Engineer: The target is a DUF3006 domain-containing protein from Lachnospiraceae: MNIAEGTMAVIDRIEDGIVTVELEDETIVHWKKEEMPEGIKEGYVLCYQKGQWVIDMAAYEKRKREIEEMLFDFFD

The starting nanobody, numbered sequentially along its chain, is: QVQLQESGGGSVQAGGSLKLSCAASGRRLRRFTIGWFRQAPGQDREFVATIAINGGTYYADSVKGRFTISRDNAKNTGYLQMNSLKPEDTAVYYCAARALAIRDSGEYKDYWGQGTQVTVSS

Analyst: All structures and binding effects here are computed, not observed.

Engineer: In the binder's CDR3, Y108 rests on target M70 and hydrogen-bonds to D73. Would Y108->T leave binding unaffected?

Analyst: Yes, essentially, as predicted. Threonine only grazes M70 and loses the bond, so the ring seems dispensable. The starting design remains the current lead.

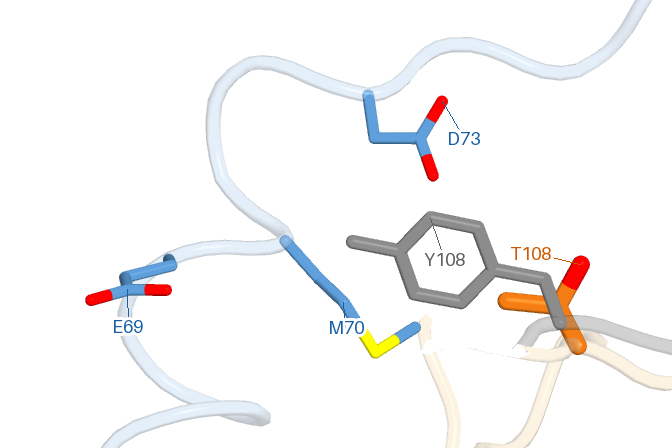
Y108->T beside target E69, M70 and D73, with the old side chain gray, the new orange and target residues blue. Each close-up shows one of several predicted models, with close polar atoms joined by dashes; the text follows the consensus of the predictions, so the two can differ.

Engineer: In CDR3, R98 lies against target M70 and F74, while R103 touches M8, bonds to G6's backbone and salt-bridges E24. After R98->I + R103->I, is binding more or less avid?

Analyst: Less avid, the model suggests, with no reliable pose. Removing two positive charges may suit this acidic target poorly, but their effects can't be separated.

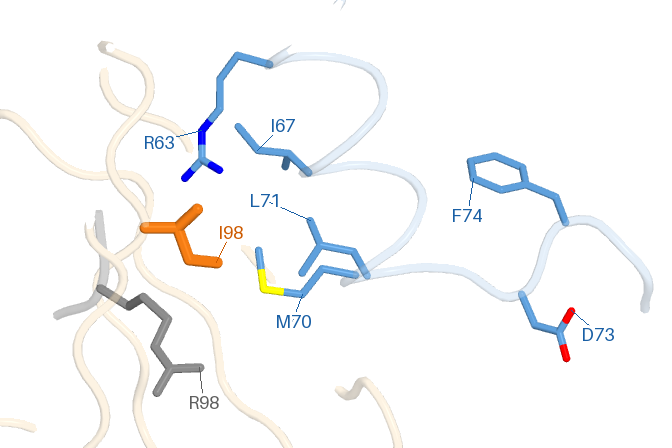
R98->I near target M70, L71, D73 and F74.

Engineer: T33 in CDR1 grazes target M70. In CDR3, I102 nestles against target M8, A9, V10, E22 and E24, and Y111 hydrogen-bonds to E26. Is T33->I + I102->Y + Y111->D a gain or a loss?

Analyst: A predicted loss, with no dependable placement. Tyrosine might crowd the site, or aspartate might repel target E26.

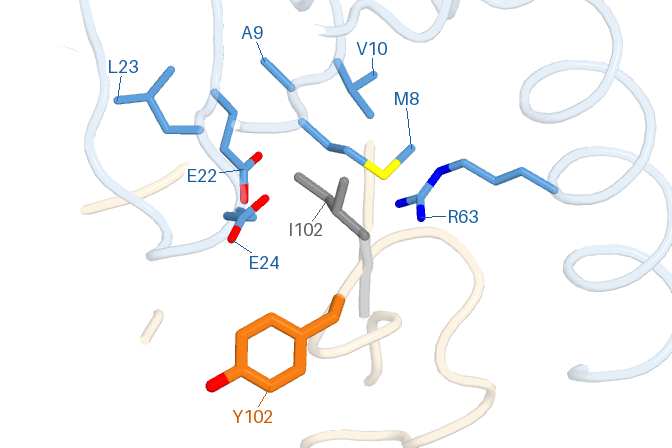
I102->Y, overlaid on the earlier pose, among target M8, V10, E22 and E24.

Engineer: I53 in CDR2 contacts target I67. Would shortening both it and I102, with I53->V + I102->V, leave binding unchanged?

Analyst: No, predicted binding rises, making this the current lead. V53 still meets target I67, and V102 keeps isoleucine's partners while adding L23. Binder R27 gains a salt bridge to target D12, though Y111 loses its bond. Smaller side chains may seat more closely, but neither earns sole credit.

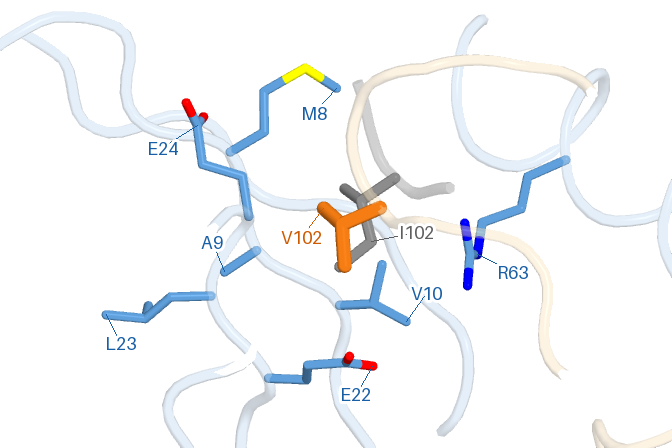
I102->V among target M8, V10, E22, L23 and E24.

Engineer: F32 in CDR1 brushes target M70, and D110 in CDR3 brushes target F72. Does F32->W + D110->Y bind more or less avidly?

Analyst: Far less avidly, by prediction, and no convincing complex forms. Extra bulk could distort the loops, though such faint contacts explain little.

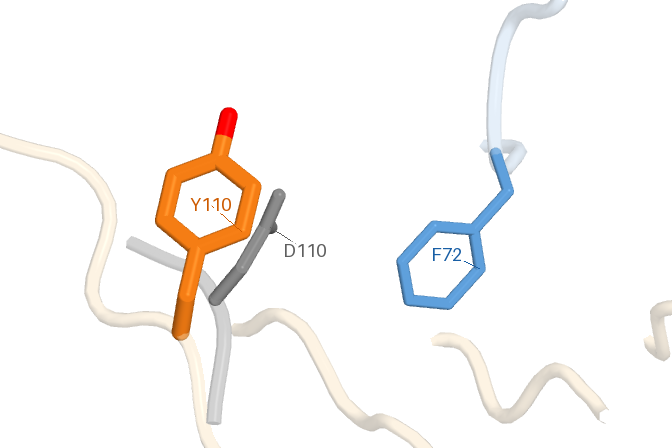
D110->Y, overlaid on the earlier pose, beside target F72.

Engineer: In the current lead, CDR1's R31 touches target E42, G43 and I67, with a salt bridge and a hydrogen bond to E42. Is R31->W a gain or a loss?

Analyst: A large predicted gain, and it becomes the current lead. Tryptophan lies across target D12, E42 and G43 and hydrogen-bonds to D12's backbone. A broad, rigid ring probably covers this patch better than flexible arginine, outweighing the lost salt bridge.

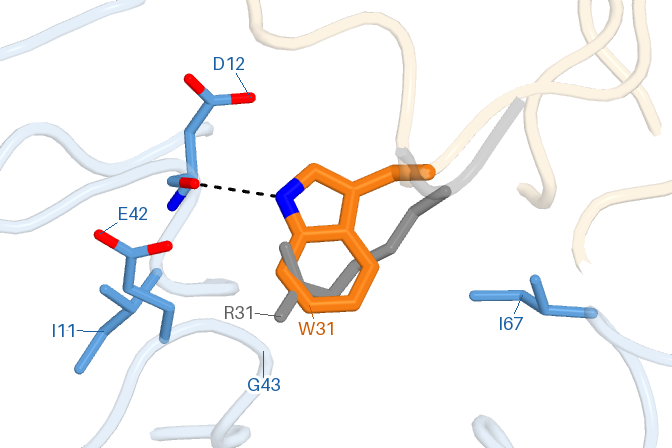
R31->W near target D12, E42, G43 and I67.

Engineer: R27, also in CDR1, salt-bridges target D12 and E22 and touches I28. Would binding be unaffected by R27->H?

Analyst: No, it is predicted to drop sharply. Histidine hydrogen-bonds to both acids, but the salt bridges vanish, as does binder G26's backbone bond to target R13. Being shorter and mostly neutral, it probably can't replace arginine here.

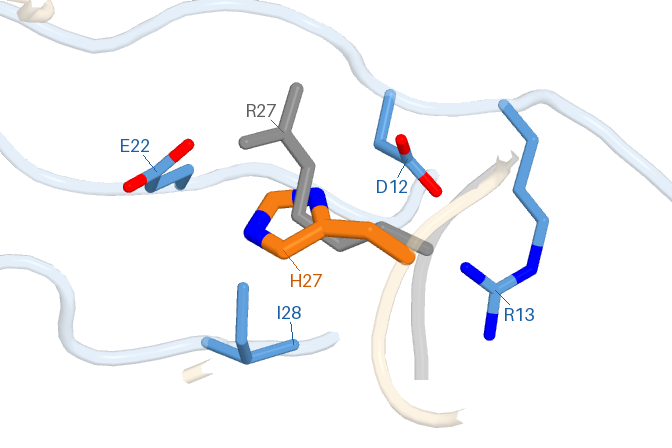
R27->H among target D12, R13, E22 and I28.

Engineer: CDR1's R28 contacts target D12 and R13 and salt-bridges E15. T33 now meets target M70, L71 and F72, bonding to M70's backbone, and V102 sits against the target's strands. Is R28->K + T33->H + V102->F more or less avid?

Analyst: Much less, the prediction says, with no trustworthy pose. Rings at 33 or 102 may not fit, though the lysine could also contribute.

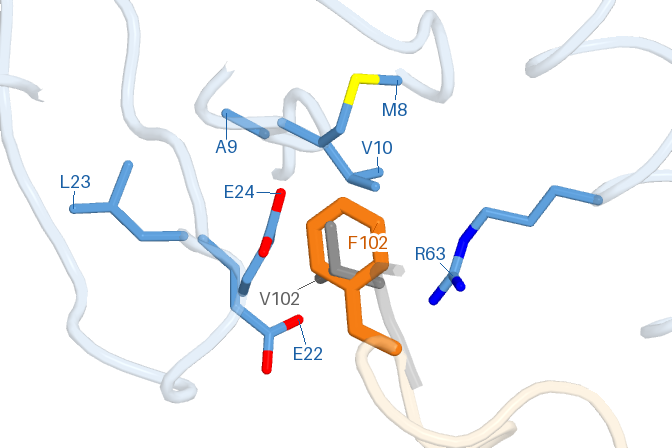
V102->F among target M8, V10, E22 and E24.

Engineer: S105 in CDR3 hydrogen-bonds to target K62. Is S105->R a gain or a loss?

Analyst: Neither, computationally, so the current lead stands. Arginine finds no lasting partner, suggesting that serine's bond matters little and that added charge needs somewhere to pair.

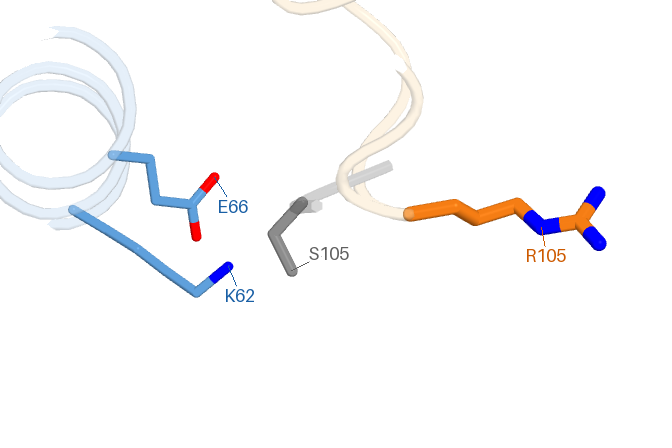
S105->R near target K62 and E66.

Engineer: V53 leans on target I67, and D110 now rests on target F72. Would V53->T + D110->R leave binding as it is?

Analyst: No, modelled binding falls. T53 hardly reaches I67, R110 meets target D76 instead, and binder T33 loses its hold on target M70 and L71. A polar group facing isoleucine may be costly, or arginine may displace the target's tail.

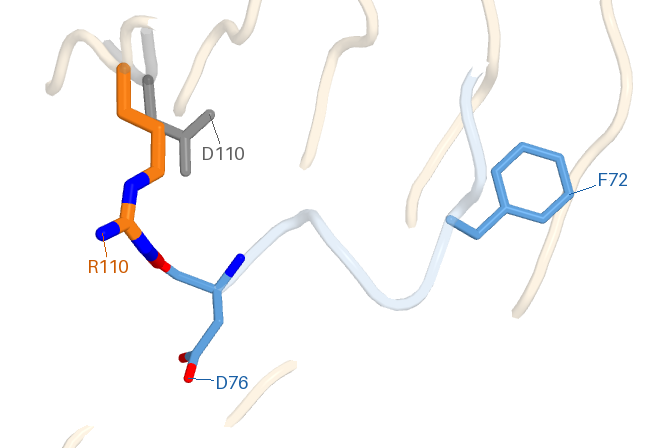
D110->R near target F72 and D76.

Engineer: T50 in CDR2 presses on target F72, A97 in CDR3 skims it, and R103 still pairs with target E24. After T50->I + A97->R + R103->K, is binding more or less avid?

Analyst: Far less avid in the model, which can't settle on a pose. Arginine at 97 may be hard to accommodate, or lysine may not reproduce R103's bonds. The cause isn't isolated.

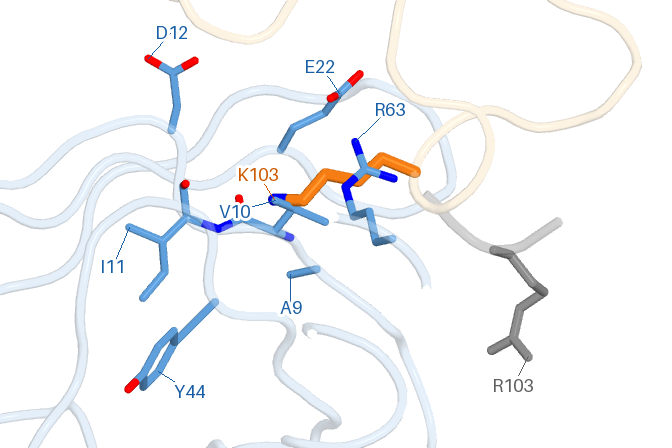
R103->K, overlaid on the earlier pose, near target V10, D12, E22 and R63.

Engineer: I34 in CDR1 has only glancing contact with target F72. Does I34->V gain or lose?

Analyst: It is a predicted wash and isn't kept. Valine brushes F72 too, so the missing carbon probably did little at the interface.

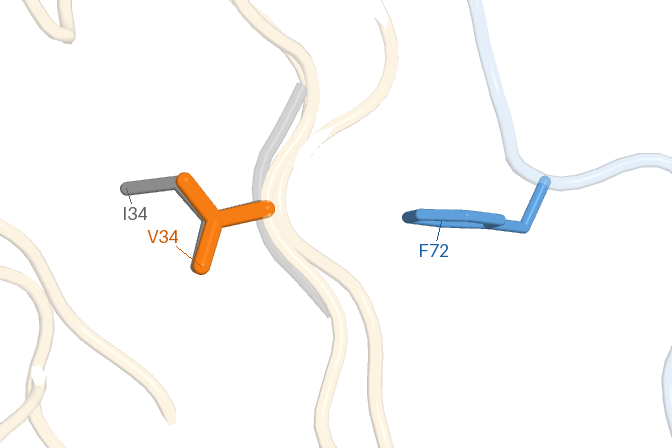
I34->V beside target F72.

Engineer: R28 pairs with target E15, V102 contacts the strands around target V10, and D110 touches target F72. Would R28->W + V102->L + D110->R leave binding unaffected?

Analyst: No, predicted binding drops steeply and the binder shifts. W28 reaches target E42 but loses the salt bridge. L102 trades target E22 and L23 for R63, and R110 meets target F75. Binder T33 again lets go of target M70, as in the other design with R110, though any of the three could be responsible.

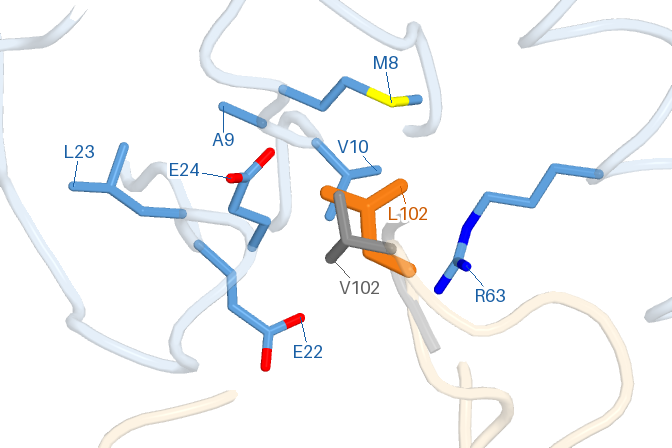
V102->L among target M8, V10, E22, L23 and R63.

Engineer: R30 in CDR1 salt-bridges target E42. Does R30->K bind more or less avidly?

Analyst: Neither; computed binding looks unchanged, and arginine stays. Lysine makes the same bridge, so either positive side chain seems adequate.

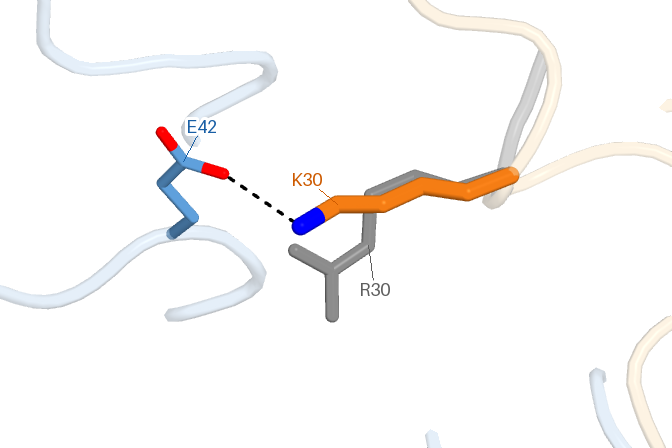
R30->K beside target E42.

Engineer: R28 and W31 both contact target D12, and V102 lies against target M8, A9, V10, E22, L23 and E24. Is R28->S + W31->G + V102->I a gain or a loss?

Analyst: A heavy predicted loss. S28 keeps only its backbone bond to D12, G31 merely skims target I67 and M70, and I102 misses A9 and L23. Binder R27 also loses its D12 salt bridge. Stripping CDR1 of large side chains plausibly does much of the harm.

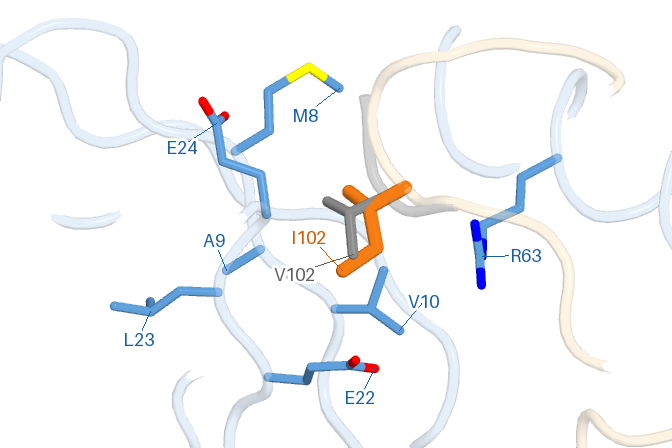
V102->I among target M8, V10, E22 and E24.

Engineer: Would T50->S, at the position pressing on target F72, leave binding unchanged?

Analyst: Yes, essentially, in the prediction, so the current lead holds. Serine scarcely reaches F72, suggesting that threonine's methyl contributes little.

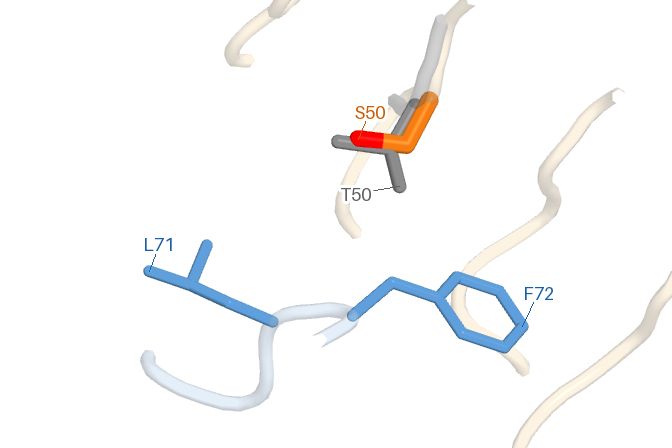
T50->S near target L71 and F72.

Engineer: Y58 in CDR2 contacts target F74. In CDR3, A97 skims target F72, and G106's backbone bonds to target E66. Is Y58->Q + A97->L + G106->S more or less avid?

Analyst: More avid, the model suggests, making it the current lead. Q58 rests on target L71, while L97 and S106 only brush F72 and E66. Binder T50, A52 and V53 gain contacts with target L71, E69 and E68, respectively. CDR2 may settle closer, though no single substitution can be credited.

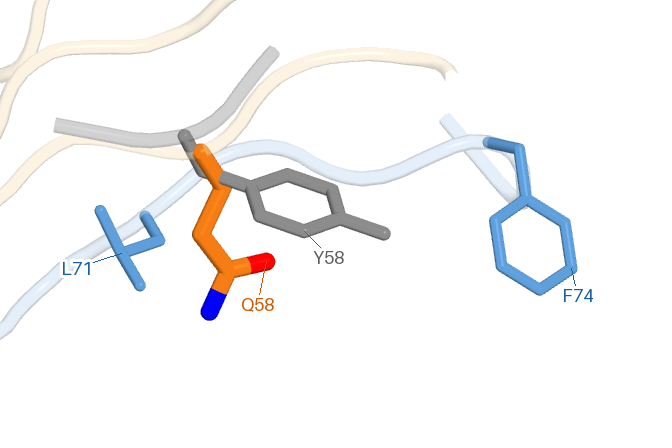
Y58->Q near target L71 and F74.

Engineer: Which design is best overall?

Analyst: That last one, predicted to bind far better than the start, with a confidently modelled interface. It carries R31->W + I53->V + Y58->Q + A97->L + I102->V + G106->S: QVQLQESGGGSVQAGGSLKLSCAASGRRLRWFTIGWFRQAPGQDREFVATIAVNGGTQYADSVKGRFTISRDNAKNTGYLQMNSLKPEDTAVYYCALRALAVRDSSEYKDYWGQGTQVTVSS

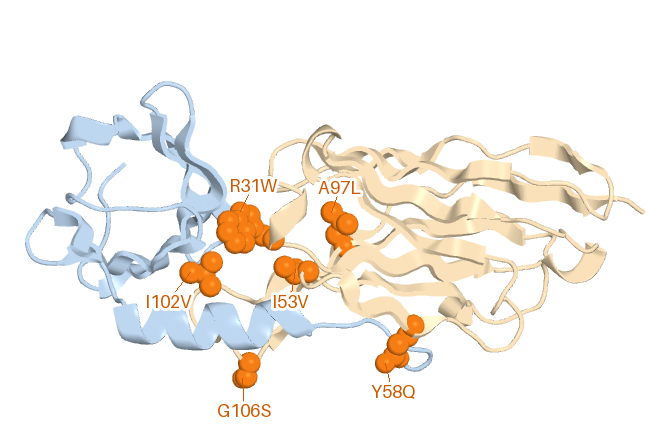
The final complex, with the target pale blue, the binder pale orange and changed side chains as orange spheres.

Engineer: What does this target want from a binder?

Analyst: The predictions favor a CDR1 with arginine at 27, bridging target D12 and E22, and tryptophan at 31, covering target D12, E42 and G43. Single substitutions support both. Position 30 accepts arginine or lysine opposite target E42.

On evidence from combined substitutions, they favor compact valines at 102, against the target's strands, and at 53, against target I67. The target's hydrophobic M70, L71 and F72 stretch is held by binder T33, T50, R98 and framework F37 and F47, while binder L100 lies along the target's helix and R103 pairs with target E24. Positions 34, 50, 105 and 108 tolerate the single changes tried.

The predictions argue against histidine at 27 and, less certainly, against aromatics at 102, arginine or tyrosine at 110, and replacing R28, T33, R98 or R103.